Student: The target is the ubiquitin-60S ribosomal protein L40-like of Protopterus annectens: MGKIFQVFVIGIKNEKITLDVAESETQFKSTTVGNVKKLQDRVPGFSECRLLFADTQLEDDKTLSNYGIEDKSTLTTILMLPGGFTPTV

The starting nanobody, numbered sequentially, is: DVQLVESGGGLVQAGGSLGLSCAASGTIFSINFMGWYRQAPGKQREMVATSLSDGSTYYADSAKGRFTISRDNAKNTVYLQMNSLKPEDTAVYYCNYRVQRNKYDVDVYWGQGTQVTVSS

The two are predicted to dock like this:
């Protein structure tokens, strides 16, 4: 049994949540941001959030390796508006 | 290590305006997220407006068209201009900074809050 590769997420209420992403580095690197968001059972309202890493907003179709995200990296969140629409002014 | 000082709150009549500011001081890293949250009595803290380091901004649906967030990175200060205020905007408004120090460490800071009261 291999190691579990994880990321941490700081939720909008400042809670730190652990997400178990993959059991191999190859699988971890090819995991998409969208698939990370599907781990939502552990983060209330997670599907209503957008993920950030450093000063970059993460796109669902990009992989973790596209952003240089590694095992035990920490991501943060912002709240999407109800209905899942990005606001425009 | 980081202190946040909010100002600009107060009592205002419905339809009026207030400007809030929040200055960060102390040991400052590159700040990824500056935002305003609010909490009315008996409610959960909710996001009002967010300013990201790439220049993008986001607003809660209740704030769109009425509130404007801006930032001055040279002063490590974020502003919230609130127009067309309604009694339901009454809350304690909190400044929030999130600082990504490296791939593994994110620091989260909150201000002490400033009261905004909108009378009908």
């Amino acid at each position: 049994m291999g190691k579990i590769f994880q990321v941490f997420v700081i939720g909008i209420k400042n809670e730190k949540i652990t997400l178990d992403v993959a059991e191999s580095e190859t699988q971890f690197k090819s995991t998409t941001v969208g698939n990370v968001k599907k781990l939502q059972d552990r983060v209330p309202g997670f599907s209503e959030c957008r993920l950030l890493f450093a000063d970059t907003q993460l796109e669902d179709d990009k992989t973790l390796s596209n952003y240089g995200i590694e095992d035990k990296s920490t991501l943060t969140t912002i709240l999407m508006l109800p209905g899942g629409f990005t606001p425009t002014v | 290590d980081v202190q946040l000082v909010e100002s600009g709150g107060g009592l205002v009549q419905a339809g009026g305006s207030l400007g809030l500011s929040c200055a960060a001081s102390g040991t400052i890293f590159s700040i990824n997220f500056m935002g305003w949250y609010r909490q009315a009595p008996g409610k959960q803290r909710e996001m009002v407006a967010t300013s990201l380091s790439d220049g993008s901004t986001y607003y809660a649906d209740s704030a769109k068209g009425r509130f404007t967030i801006s930032r001055d990175n040279a002063k490590n200060t974020v502003y919230l201009q609130m127009n067309s205020l309604k009694p339901e905007d009454t809350a304690v408004y909190y400044c929030n900074y999130r600082v990504q120090r490296n791939k593994y460490d994110v620091d989260v800071y909150w201000g002490q809050g400033t009261q905004v009261t909108v009378s009908s």

Tutor: Every structure here, and every gain, loss or tie, is a computational estimate rather than a measurement.

Student: Is the K103N+V106S candidate predicted to bind less well than the starting nanobody?

Tutor: Yes, far less well. In the parent sequence, CDR3's K103 forms a salt bridge with target E70, rests against F53 and hydrogen-bonds to the backbone of G68 and T74. Binder V106 lies against target I10, T74 and T76. Shorter, polar replacements probably undermine both patches, but no reliable pose emerges and their effects can't be separated.

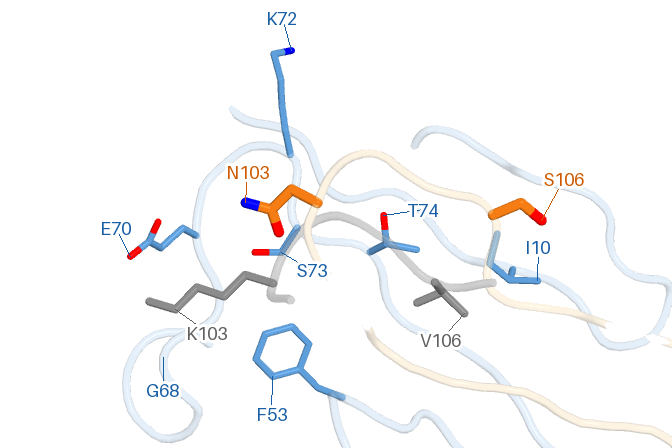
K103N+V106S laid onto the parent's pose near target I10, F53, E70 and T74, with old side chains gray, new ones orange and target residues blue. Throughout, dashed lines are the polar contacts of just the one model drawn; a bond that most other predictions lack is treated as absent in the text.

Student: Does Y104R hold the target more tightly in the model?

Tutor: Seemingly yes, and it becomes the parent sequence. This CDR3 position loses its hydrogen bond to target E70 but keeps its packing on K72 and its backbone bond to T74. Binder R98 gains contact with target T76, while M47 leaves target L79. These changes don't clearly explain the gain.

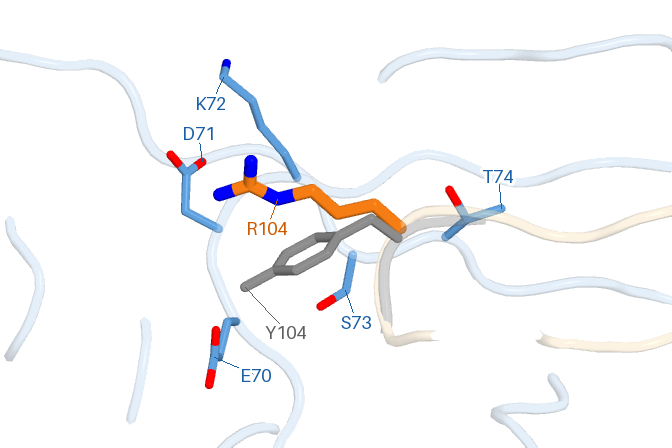
Y104R beside target E70, K72 and T74.

Student: After F33L+D54E, is the binder expected to attach better?

Tutor: No, less well. In CDR1, leucine only grazes target L52 and I78, which the phenylalanine ring packed against. The longer E54, in CDR2, gains a hydrogen bond to target Q57. Lost packing may outweigh that bond, though neither mutation is isolated.

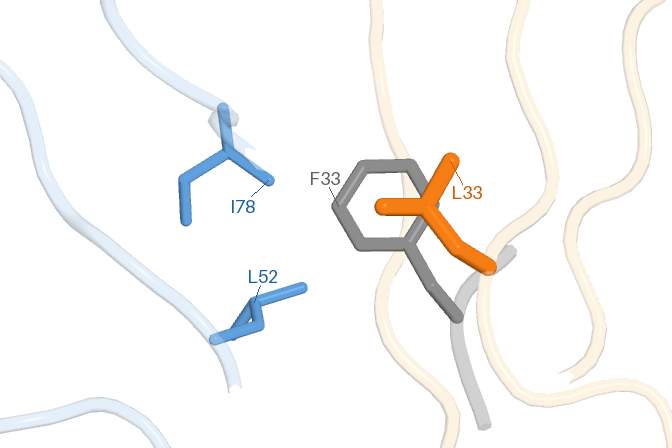
F33L beside target L52 and I78.

Student: What does R98L do to the predicted interaction?

Tutor: It loosens it. Leucine keeps this CDR3 position against target T76 but cannot make arginine's hydrogen bonds to T76 and the T77 backbone. The pose moves, and binder N32, F33 and Y58 each lose a contact, which may be the cost in this setting.

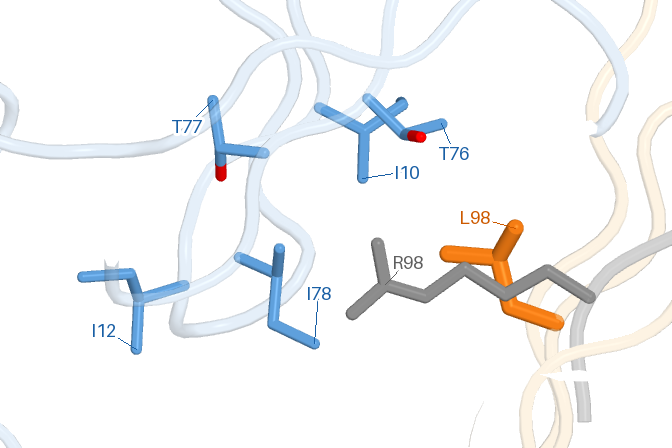
R98L near target T76, T77 and I78.

Student: Is N32M+S53Y+Q100T a better binder than the parent sequence, as modelled?

Tutor: No, a far poorer one, with no dependable pose. Binder N32 and S53 both hydrogen-bonded to target D55, while CDR3's Q100 packed against target F53 and A54 and bonded to the backbone of A54 and T74. Disturbing so many neighboring polar contacts plausibly costs the fit.

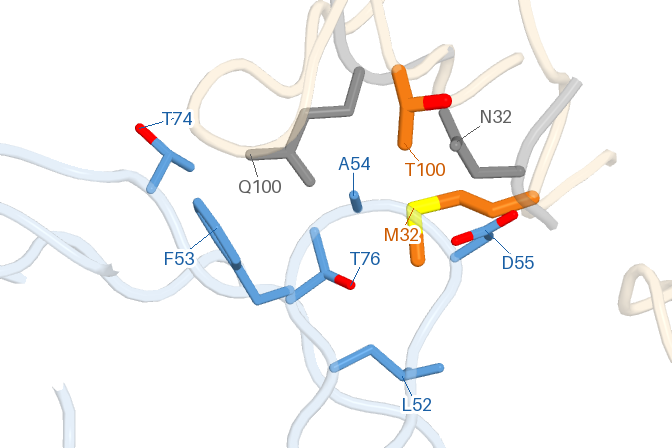
N32M and Q100T near target F53, A54, D55 and T74.

Student: Is Q100F+V106Y predicted to bind less well?

Tutor: Yes, far less well, and the model cannot place it confidently. Phenylalanine lacks glutamine's hydrogen-bonding amide, and tyrosine may crowd target T74 and T76, where valine sat. Either could be responsible.

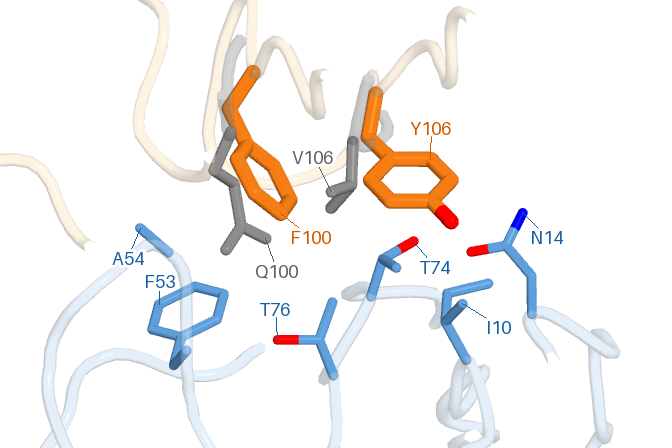
Q100F+V106Y near target F53, A54, T74 and T76.

Student: Does R104K+V106N have a tighter modelled grip?

Tutor: Seemingly not; it loosens greatly, leaving no trustworthy pose. Lysine keeps the positive charge beside target K72 but lacks arginine's flat end. Asparagine puts a polar group where valine packed on target T74 and T76, perhaps a poor match for their methyl groups.

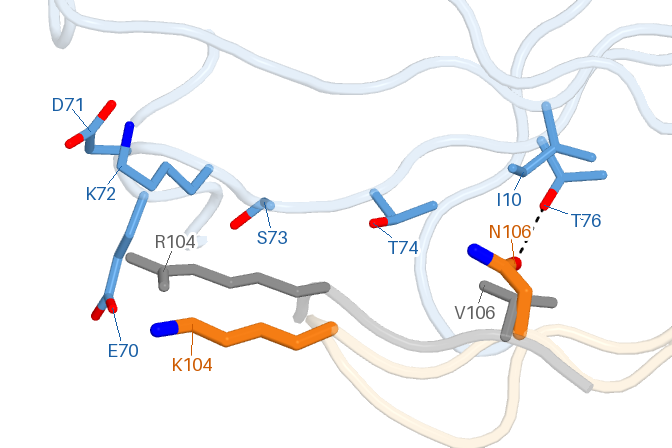
R104K+V106N near target K72, T74 and T76.

Student: Should we expect better attachment after R98S+R104K?

Tutor: No, much worse, again without a reliable pose. Serine is probably too short to replace R98's contacts with target T76 and T77. R104K appears in both of these candidates, but never alone, so its share is unknown.

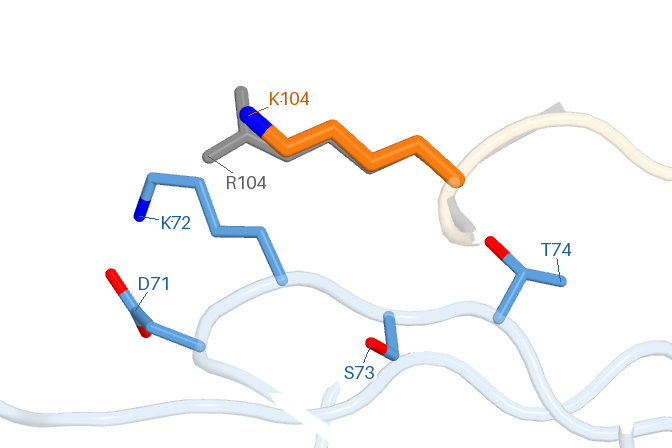
R104K beside target K72, S73 and T74.

Student: What is Q100A predicted to do to the interaction?

Tutor: It loosens it severely, and no convincing pose remains. Alanine can neither hydrogen-bond to the backbone of target A54 and T74 nor offer much surface to F53. This single mutation suggests that glutamine anchors CDR3.

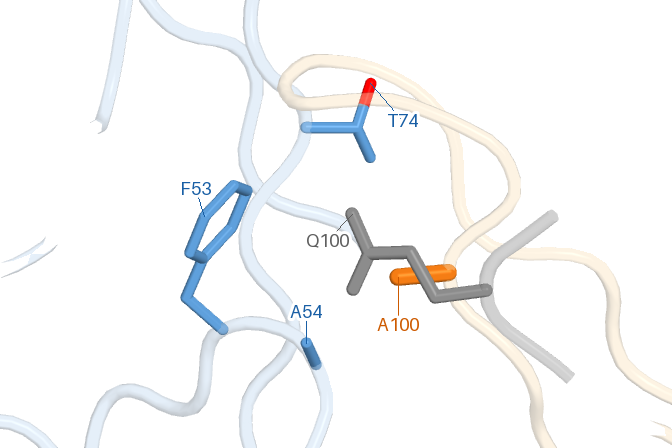
Q100A laid onto the parent's pose beside target F53, A54 and T74.

Student: Does S53P+Y58G+R104Q come out as the better binder?

Tutor: No, it is predicted to be far poorer. Proline touches target D55 but loses serine's hydrogen bond. Glycine removes the CDR2 tyrosine that packed on target R50 and Q57 and bonded to Q57. Q104 keeps arginine's contacts, so the CDR2 mutations are the likelier cause.

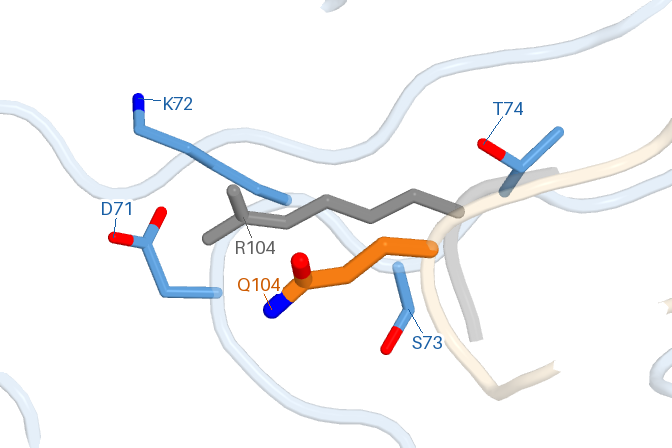
R104Q beside target K72, S73 and T74.

Student: Is S53R+V108I expected to bind less well?

Tutor: No, it is predicted to bind better and becomes the parent sequence, keeping R104. Arginine replaces serine's hydrogen bond to target D55 with packing and a salt bridge. I108, in CDR3, only brushes target I10, G11 and N14, and framework Y37 gains a bond to the target's I78 backbone. The charge pairing is an appealing explanation, but it isn't isolated.

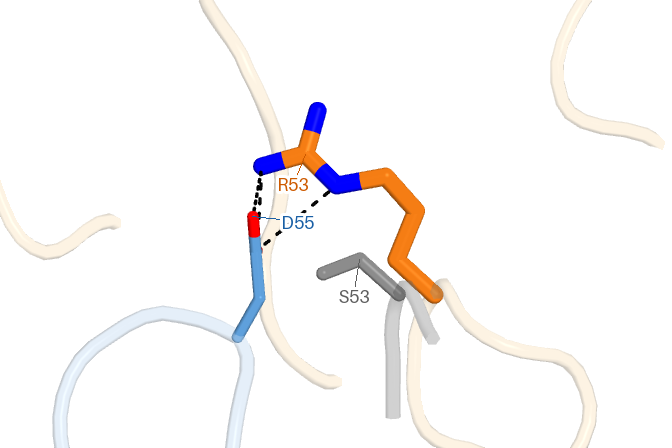
S53R beside target D55.

Student: Does I108K hold on more tightly in the model?

Tutor: Seemingly not; its grip is far looser. Lysine makes more contact than isoleucine, packing on target I10 and N14 and bonding to the N14 backbone. But the pose changes: binder Y37 loses target I12 and I78, and F33 loses target L52. Local gains apparently come at the wider interface's expense.

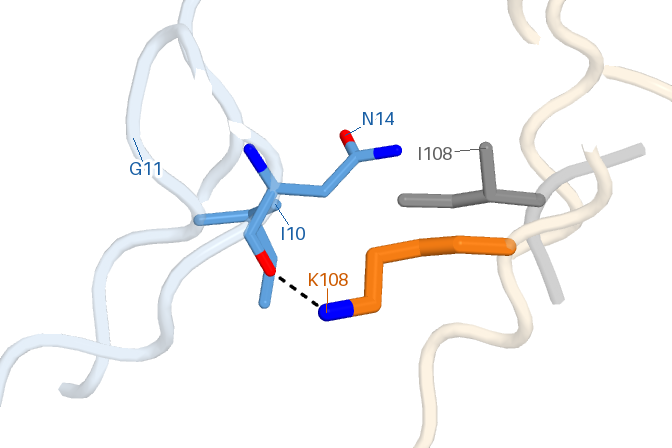
I108K near target I10, G11 and N14.

Student: After F33L+R98L+R104Y, is attachment predicted to improve?

Tutor: Yes, and this becomes the parent sequence. Both leucines give up contacts: L33 only skims target L52, and L98 keeps T76 packing without the hydrogen bonds. The restored Y104 bonds to target E70 again. As the binder resettles, its Y37 bonds to the target's I12 backbone, its Q44 bonds to K13, and its L52 packs on I78.

Student: Yet both leucines appeared in poorer candidates.

Tutor: And tyrosine earlier trailed arginine. The value of these mutations seems to depend on the surrounding sequence and pose, so none earns the credit alone.

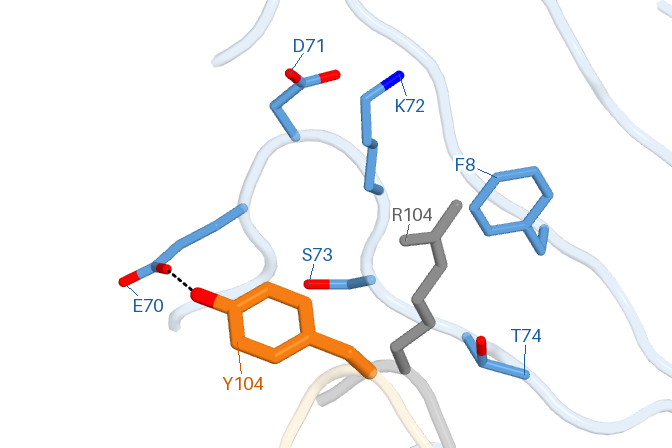
R104Y beside target E70, K72 and T74.

Student: What does T57M+Y58F do to the modelled interaction?

Tutor: It loosens it. Binder T57 hardly touched the target, and methionine finds no lasting contact. F58 still packs on target R50 and Q57 but loses I78, L79 and the hydrogen bond to Q57, suggesting that tyrosine's hydroxyl helps seat the ring.

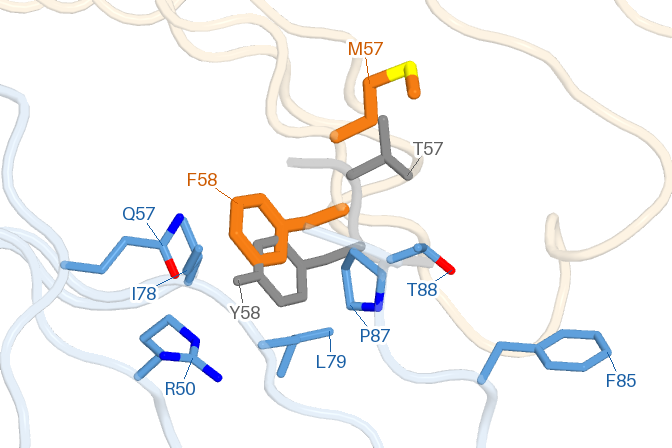
T57M+Y58F near target R50, Q57, I78 and L79.

Student: Is L52M+T57D+I108M predicted to be the better binder?

Tutor: No, far poorer. Binder L52 packed against target L52, Q57 and I78; methionine keeps Q57 but trades the hydrophobic pair for T56. D57 makes no stable contact, and M108 moves from target N14 to I10. The pose shifts and binder R53 loses its packing on target D55. Leaving the hydrophobic patch may be part of the cost.

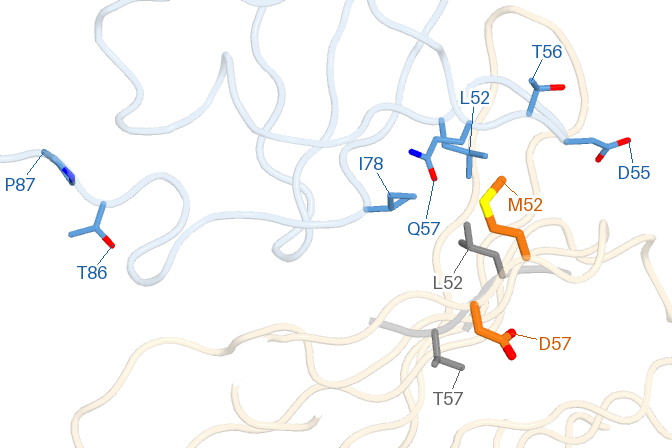
L52M and T57D near target L52, T56, Q57 and I78.

Student: Is Q100N expected to bind less well?

Tutor: Yes, far less well. Asparagine keeps the amide but is one carbon shorter. It merely brushes target A54, losing F53 and both backbone bonds, and in the altered pose binder K103 stops packing on target E70. Reach appears to matter as much as chemistry.

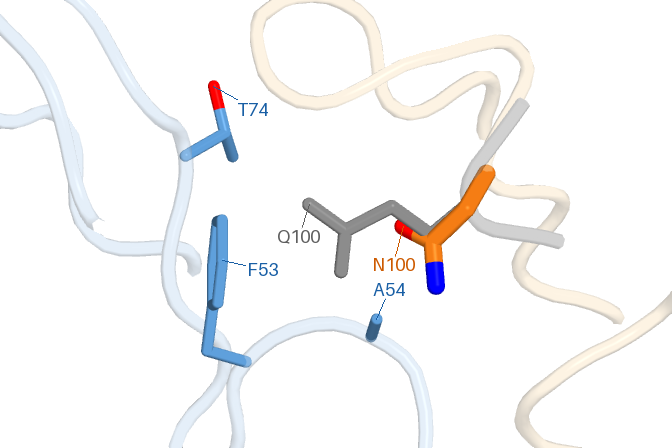
Q100N beside target F53, A54 and T74.

Student: Does Y58L tighten the predicted hold?

Tutor: Seemingly not; it loosens. Leucine retains packing on target R50, Q57 and I78 but loses L79 and the Q57 hydrogen bond. The binder shifts, and its N32, Y37 and Q44 lose hydrogen bonds too. As with phenylalanine, hydrophobic bulk alone seems insufficient.

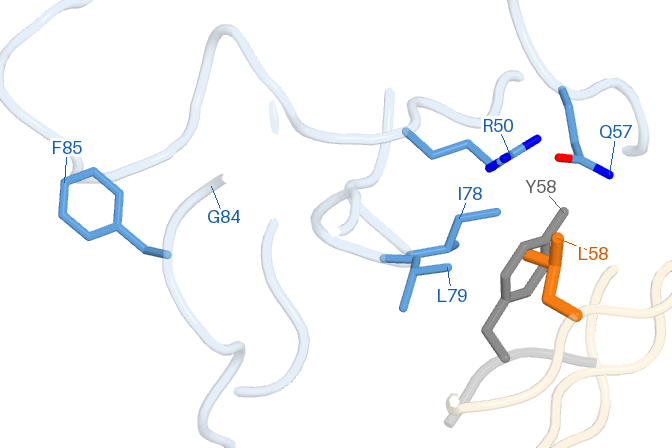
Y58L near target R50, Q57, I78 and L79.

Student: After Q100T, does the modelled binder attach better?

Tutor: No, much less well. Threonine still packs on target A54 but loses F53 and both backbone bonds, and the pose moves. Its short, branched side chain probably cannot bridge target A54 and T74.

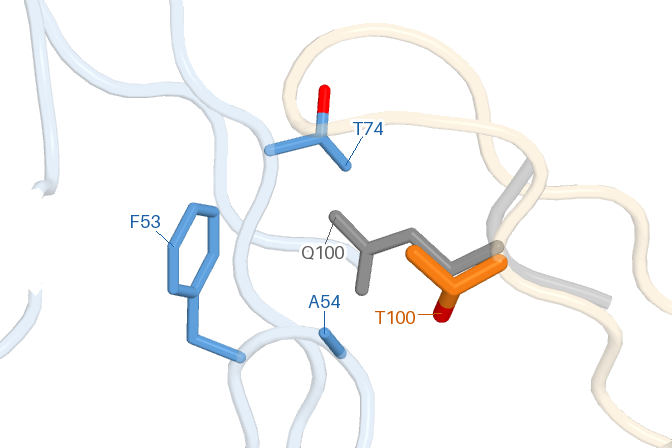
Q100T beside target F53, A54 and T74.

Student: Which design is best overall?

Tutor: The one carrying F33L+S53R+R98L+V108I, with Y104 restored. It is predicted to bind far better than the start, with moderate confidence in its interface. Its sequence is: DVQLVESGGGLVQAGGSLGLSCAASGTIFSINLMGWYRQAPGKQREMVATSLRDGSTYYADSAKGRFTISRDNAKNTVYLQMNSLKPEDTAVYYCNYLVQRNKYDVDIYWGQGTQVTVSS

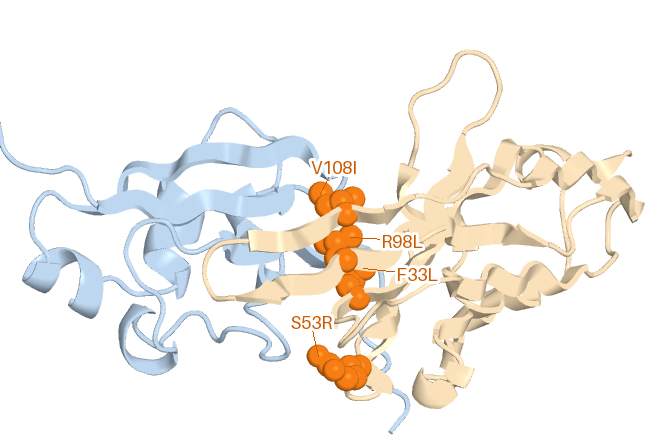
The final complex, with the target pale blue, the binder pale orange and side chains that differ from the start as orange spheres.

Student: What does this target want from a binder?

Tutor: The predictions most clearly favor glutamine at binder position 100, long enough to bridge the backbone of target A54 and T74. They also favor Y58, whose ring packs while its hydroxyl can bond to target Q57. Evidence from combined mutations supports positive K103 and R53 facing target E70 and D55, leucine at 52 against target L52 and I78, and compact, nonpolar V106 on target T74. Tyrosine or arginine can serve at 104, beside target K72, while the leucines at 33 and 98 are favored only in combination.

The predictions argue against shortening Q100, removing Y58's hydroxyl or putting lysine at 108, and, less directly, against polar or bulky residues at 106. A new contact is no sure gain if making it displaces the rest of the interface.